# Binding along a strand of a Treponema leucine-rich repeat protein

A phenylalanine on a short strand, flanked by glutamate and isoleucine, marks this site on the target, a leucine-rich repeat domain-containing protein from Treponema sp.

Target sequence: ISVLGNEELPVNHLEFIRCPKLEDLEEFPSKFPNLTYLKFDHCKNIKDYSPLAKLKNLEELHIFESAPIADFSFLREMEKLSSVRIFKTKVIASDTTILDEIPAKVELCLTD

Starting minibinder: ERAAYDDLPNNFKVRVERDPDGNNLKLVFLNPALDAAEFLRRLDRVVAAARRVADRGGDPVEVYRELLEAEGFEVEER

This is the structural model for those sequences.
């Protein structure tokens, strides 16, 4: 195995659109550790966003019309984030103070 | 609206695009029936196959397109 055998996938931009079977993200970040852009759109059944904390190079996170967000603490570990957009997605987290504390630009548009 | 995606069949669809600088890939998965475990398992095989052919050169976009098709993904053309 040559150049790619010890290297990560050259994928830096990933979108999941209308993936209702996407539920458990635990193994996901190890497949795409070099992502800079990640979008979930109509992914209604994601159980937990906390595995996204492992995406250390992520710059933009967009969550559109997807599963409710119960906890924002994973964002603290994502040191390269510059933009977080959460549109038409229920926020059930009781503590949203982290959104004011991270350096990323946060755009929040709730449907409820 | 996302009308184009709403018309797509229930399958393992993926769009593969090249970053403007040509060295990185953008993947867009459109698959209402695909579960995460099966998706990731098929991607593991794509990555393993890509690693086996990486030193032959060639366009990474075309390599990934062919390998994704071999795993049953319907790849959108660009």
């Amino acid at each position: 195995i040559s150049v790619l055998g010890n290297e990560e996938l050259p994928v830096n931009h990933l979108e999941f659109i209308r993936c209702p079977k996407l539920e458990d993200l635990e193994e996901f970040p190890s497949k795409f550790p070099n992502l800079t852009y990640l979008k979930f759109d109509h992914c209604k059944n994601i159980k937990d966003y906390s595995p996204l904390a492992k995406l250390k190079n992520l710059e933009e996170l967009h969550i559109f019309e997807s599963a409710p967000i119960a906890d924002f603490s994973f964002l603290r570990e994502m040191e390269k984030l510059s933009s977080v957009r959460i549109f038409k997605t229920k926020v059930i987290a009781s503590d949203t103070t982290i959104l004011d504390e991270i350096p990323a630009k946060v755009e929040l548009c709730l449907t409820d | 609206e996302r009308a184009a995606y709403d018309d797509l069949p229930n399958n393992f669809k993926v769009r593969v695009e090249r970053d403007p600088d040509g060295n990185n890939l953008k993947l867009v998965f459109l698959n209402p029936a695909l579960d995460a475990a099966e998706f990731l398992r098929r991607l593991d095989r794509v990555v393993a196959a890509a690693r086996r052919v990486a030193d032959r050169g060639g366009d990474p976009v075309e390599v990934y397109r062919e390998l994704l098709e071999a795993e049953g993904f319907e790849v959108e053309e660009r």

Every structure and effect here comes from computer prediction, not measurement. The binder pairs its second strand with target residues H13 to I17, while its helices cover the neighbouring surface. Names such as F16 always denote target residues; binder residues are given by position. Each mutant is made from, and compared with, the parent sequence, meaning the best design so far.

## The paired strand and first helix

Q: Please excuse the basic question, but what do V to T at position 28 (on the strand, against E15 and I17) and L to F at position 40 (on the first helix, against E27, F28 and K31) do to affinity?

A: They are predicted to raise it, and both carry forward. Threonine keeps valine's partners, while phenylalanine also reaches F32. The larger ring may fill this aromatic patch better, though neither replacement is tested alone.

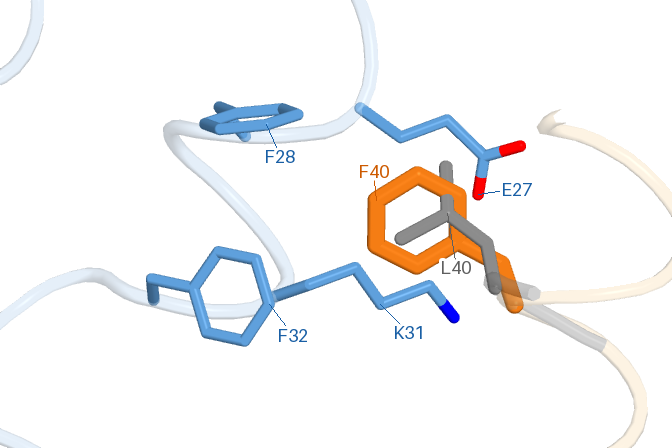
L to F at position 40 beside E27, F28, K31 and F32, with the old side chain gray, the new one orange and target residues blue. The close-ups each come from a single predicted structure, whose polar contacts are dashed; the text follows the consensus of the predictions, so the two can differ.

Q: Thinking about L to F at position 25, L to N at 27, L to A at 43 and R to L at 51. The first two cover P10 and V11; the helical pair touch L9, F32 and G5 to E7. Worth it?

A: Probably not; predicted binding falls steeply. Strand pairing survives, but alanine scarcely reaches L9 and position 51 lets go. Lost helix packing and a polar amide against V11 are plausible costs.

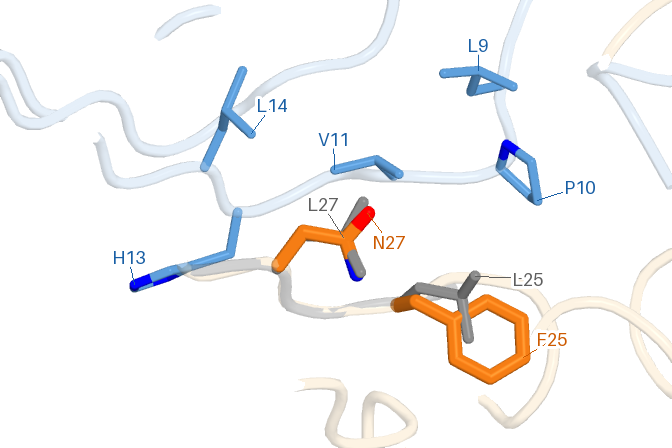
L to N at position 27 and L to F at 25, with L9, P10, V11, H13 and L14.

## The rim and the helices

Q: Could you describe how L to I at position 8 (a loop touching R18) with R to F at 18 (the first strand, touching I1) fares against the parent sequence?

A: It fares far worse in the prediction, and is dropped. Neither new residue holds a steady contact, and packing on P10, E7 and L4 is lost elsewhere, suggesting a wider disturbance.

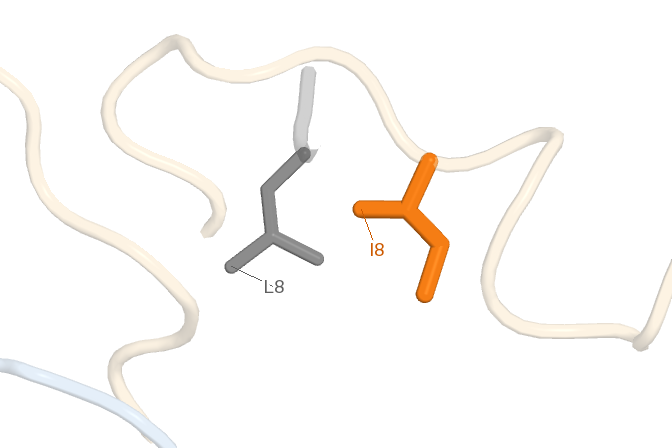
L to I at position 8, the old binder overlaid on the new pose, with no target residue near enough to draw.

Q: With F to L at position 40 (spanning E27, F28, K31 and F32) and V to K at 63 (on the second helix, against L4), does the binder become less sticky?

A: Yes, it is modelled as less sticky. The binder shifts, leucine keeps only K31, and lysine lies against L9. This fits a preference for the ring at 40, although a charge among leucines could also hurt.

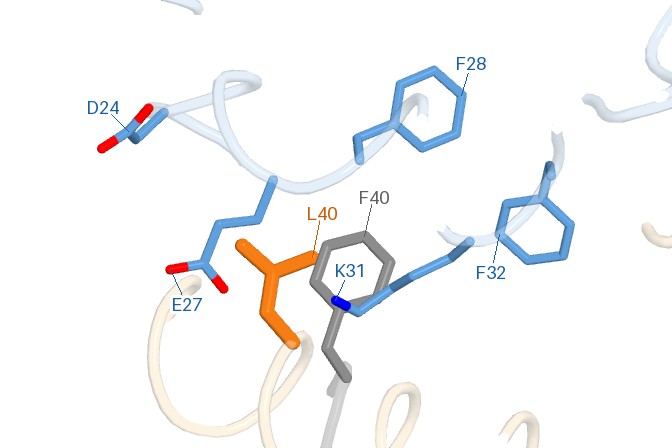
F to L at position 40, with D24, E27, F28, K31 and F32.

Q: Do D to H at position 35 (a loop grazing K21) and A to G at 54 (on the first helix, against L4) give better affinity?

A: No, predicted affinity is about equal, so the parent sequence stays. Histidine settles against K21 while glycine nearly leaves L4; these small changes may cancel.

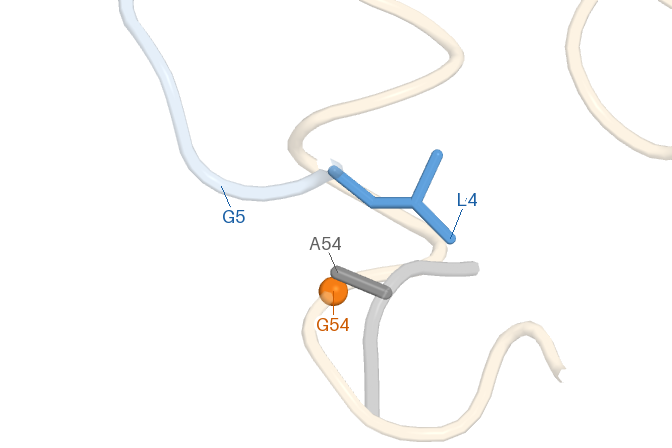
A to G at position 54, with L4 and G5.

## The strand and its flanking loops

Q: What do D to S at position 19 (hydrogen-bonded to N12) and N to D at 31 (brushing I17 to P20) do to affinity?

A: They raise predicted affinity, and both join the parent sequence. Serine keeps the N12 bond and touches H13, as does position 20, while position 21 also bonds to N12. A smaller side chain may let this loop settle. The new aspartate makes little contact, though its charge could suit nearby R18.

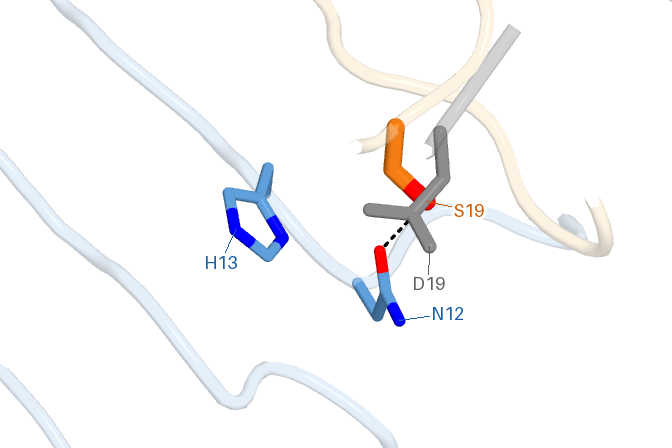
D to S at position 19, with N12 and H13.

Q: Is it worth trying L to A at position 25, L to E at 30, P to L at 32 and D to W at 35? The leucines cover P10, V11 and I17; the others skim R18, P20 and K21.

A: Probably not; a large loss of binding is expected. In a shifted pose, glutamate forms a salt bridge with R18, leucine meets C19 and tryptophan meets K21. Alanine keeps its backbone bonds but uncovers P10 and V11, which may outweigh those additions.

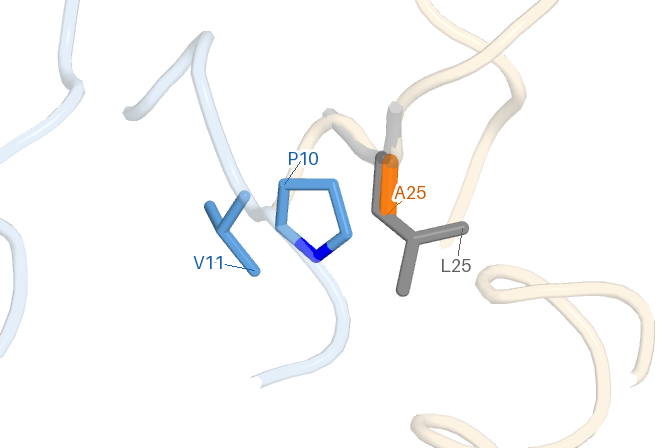
L to A at position 25, with P10 and V11.

Q: How does a mutant fare with L to I at position 27 (against V11), L to W at 34 (grazing K21 and L22), F to Y at 39 (against F16 and F32) and V to Y at 47 (against L9)?

A: Much worse, by prediction. Isoleucine adds L14, tryptophan only grazes K21, and tyrosine at 47 bonds to the K31 backbone. Position 39, however, loses both aromatic partners, perhaps because a hydroxyl fits poorly in that nonpolar space.

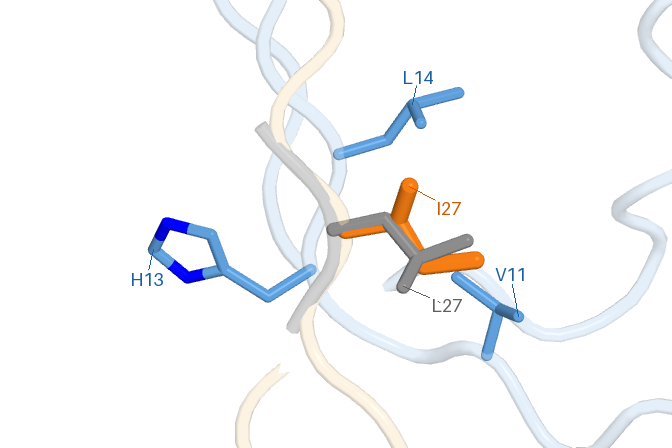
L to I at position 27, with V11, H13 and L14.

Q: Position 21 hydrogen-bonds to N12, and position 24 rests against it. With D to E at 21 and N to F at 24, is the binder less sticky?

A: Yes, the model makes it less sticky. Phenylalanine adds P10, but the binder moves and both 19 and 21 lose their N12 bonds. This loop seems to need short polar side chains precisely placed.

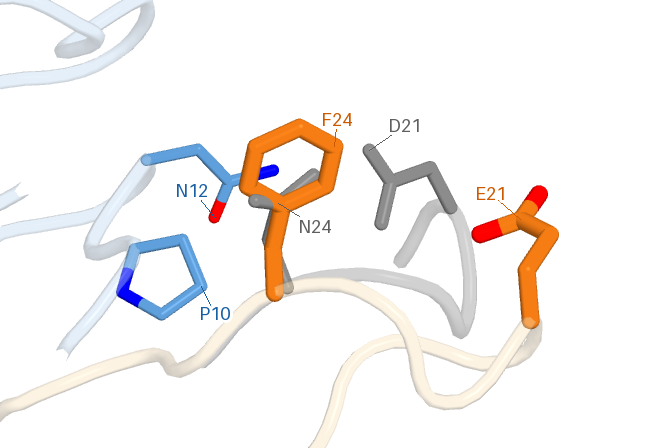
N to F at position 24 and D to E at 21, with P10 and N12.

Q: Do R to V at position 2, N to E at 24, D to E at 31 and D to F at 35 improve affinity? Position 24 touches N12; the others only brush E65, I17 to C19, and K21, respectively.

A: No, computed affinity is poorer. Valine makes no steady contact, the glutamates bond to N12, I17 and R18, and phenylalanine reaches F16, K21 and L22. The accompanying shift costs contacts with E15, I17 and D24, which may offset these additions.

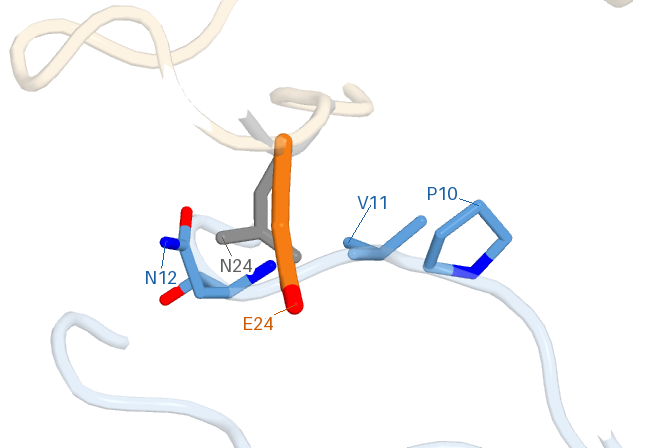
N to E at position 24, with P10, V11 and N12.

Q: What do L to Y at position 27 (against V11) and A to L at 36 (on the first helix, against D24) do to affinity?

A: They sharply reduce it in the model. Tyrosine keeps the same partners, while leucine barely reaches L22 and D24. Extra bulk may fit poorly, but the contacts do not explain so large a drop.

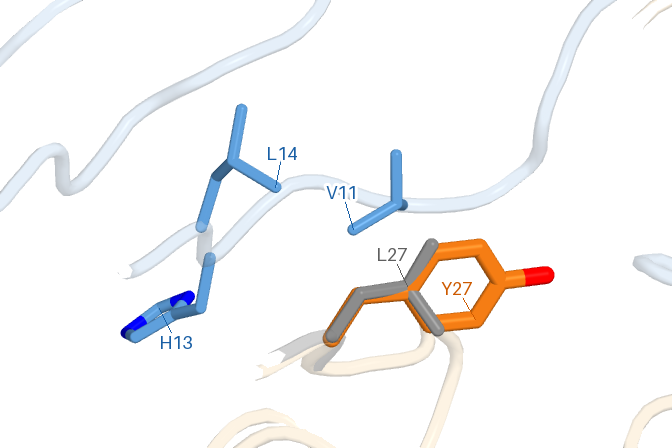
L to Y at position 27, with V11, H13 and L14.

Q: Thinking about N to I at position 24 (against N12), F to M at 29 (against L14 and F16), D to E at 35 (grazing K21) and V to L at 47 (against L9). Worth it?

A: Probably not; binding is predicted to fall a long way. Positions 24 and 35 keep their contacts, but methionine loses L14 and leucine loses L9. Shape, beyond hydrophobicity, appears to matter here.

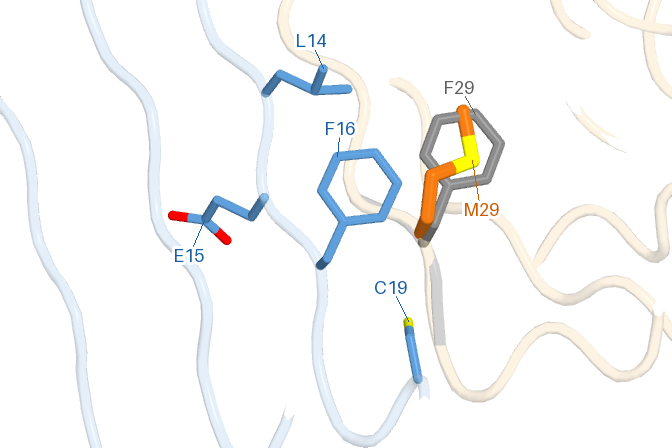
F to M at position 29, with L14, E15, F16 and C19.

## The loops and the end of the first helix

Q: How do Y to F at position 5, D to N at 7, N to L at 24 and D to S at 35 fare? Position 5 skims K39, 7 has no steady partner, 24 touches N12 and 35 skims K21.

A: They are predicted to fare far worse. Local contacts change little and offer no clear explanation, although the binder shifts and its first helix loses packing on D24, F32 and L9.

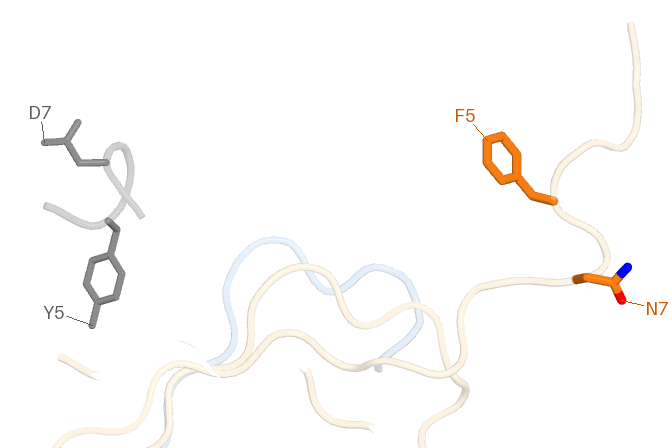
Y to F at position 5 and D to N at 7, the old binder overlaid on the new pose, with no target residue near enough to draw.

Q: Is the binder less sticky with K to D at position 26 (touching H13, salt-bridged to E15), L to I at 30 (against I17), P to S at 32 (brushing R18, P20 and K21) and A to T at 36 (against D24)?

A: No, it is predicted to be stickier, and all four carry forward. Aspartate keeps H13 but gives up E15, isoleucine keeps I17, and serine meets C19. Threonine bonds to the K21 and E23 backbone, and in the shifted pose position 31 pairs with I17 and R18. Together these bonds may secure this end of the interface.

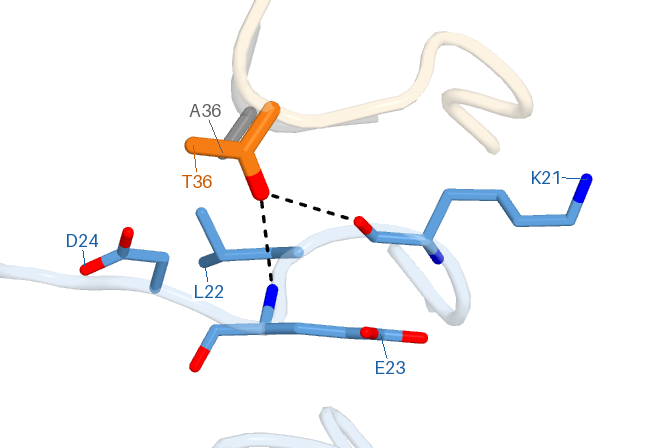
A to T at position 36, with K21, L22, E23 and D24.

Q: Do S to N at position 19 (bonded to N12), L to F at 25 (against P10), D to Y at 31 (paired with I17, salt-bridged to R18) and L to A at 43 (against L9 and F32) give better affinity?

A: No, far poorer affinity is expected. Positions 19 and 43 lose contact, and 25 nearly does. Tyrosine abandons R18, pairing with E15 and I17 and touching F16 and C19, which suggests the strand slips out of register.

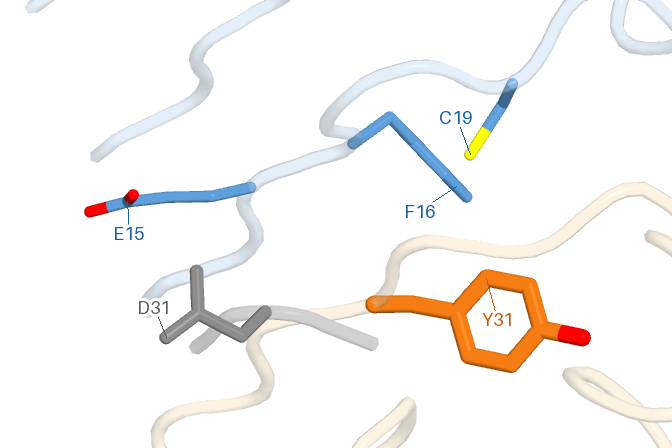
D to Y at position 31, the old binder overlaid on the new pose, with E15, F16 and C19.

Q: What happens to affinity with D to M at position 31 (salt-bridged to R18), A to G at 33 and L to Y at 34 (both skimming K21), and P to I at 60 (on the second helix, against V3 and L4)?

A: It is predicted to drop. The binder docks differently: methionine pairs with E15 and I17, glycine bonds to R18, tyrosine meets K21 and isoleucine loses contact. Removing the salt bridge may again free the strand to slide.

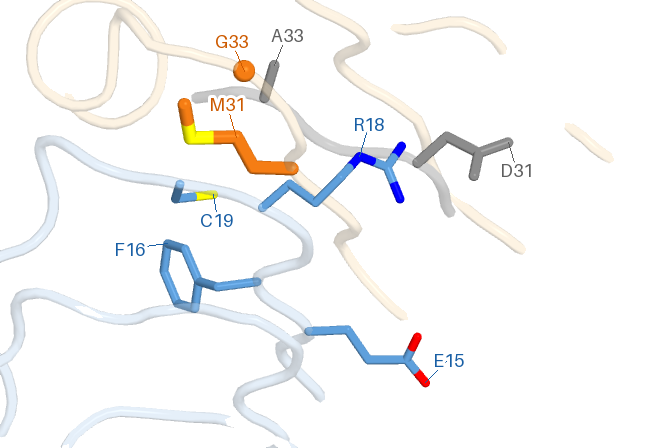
D to M at position 31 and A to G at 33, with E15, F16, R18 and C19.

Q: Are L to M at position 34 (skimming K21) and F to Y at 40 (against E27, F28, K31 and F32) worth making?

A: Probably not; modelled binding weakens, so the parent sequence stays. Methionine reaches F16, and tyrosine bonds to the D24 backbone but loses F32. Its hydroxyl may pull the ring away from its preferred seat.

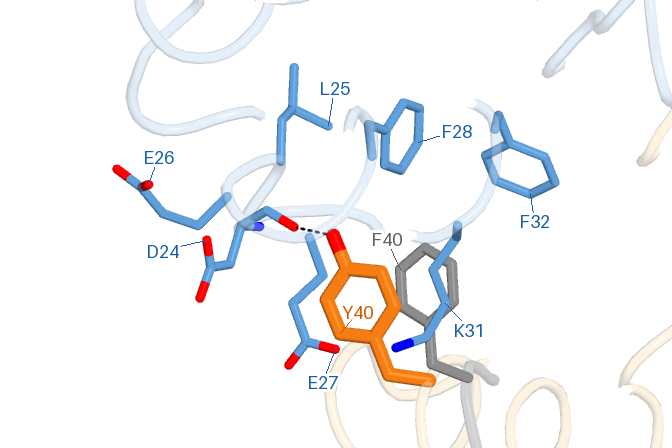
F to Y at position 40, with D24, E27, F28, K31 and F32.

## The whole interface

The best design carries S at position 19, D at 26, T at 28, I at 30, D at 31, S at 32, T at 36 and F at 40. Its interface is confidently modelled, and its predicted binding is far better than the starting design's.

Final sequence: ERAAYDDLPNNFKVRVERSPDGNNLDLTFIDSALDTAEFFRRLDRVVAAARRVADRGGDPVEVYRELLEAEGFEVEER

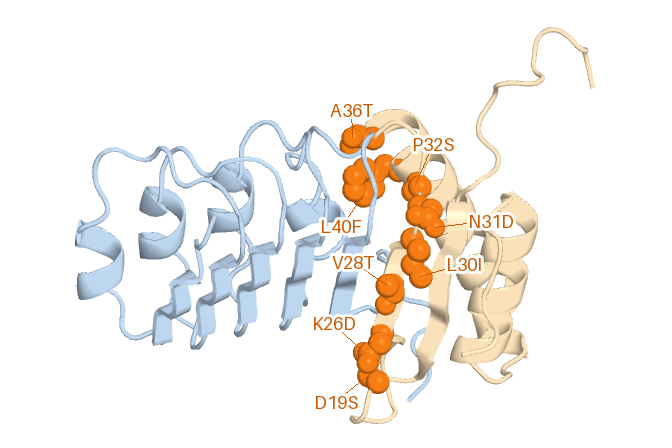
The final complex, with the target pale blue, the binder pale orange and side chains that differ from the start as orange spheres.

Because the replacements come in groups, individual preferences remain inferences. The predictions favor a strand paired by its backbone from P10 to R18, with leucines at positions 25 and 27 covering P10 and V11, and phenylalanine at 29 against L14 and F16. On the first helix, they favor phenylalanines at 39 and 40 for the target's aromatic patch, with leucine at 43 and valine at 47 over L9.

At the ends, they favor short polar side chains: serine at 19 and aspartate at 21 for N12, aspartate at 31 for R18, and threonine at 36 for the K21 and E23 backbone. They disfavor shrinking the central leucines, adding hydroxyls to the helix's phenylalanines, and gaining peripheral contacts at the expense of central packing or strand register.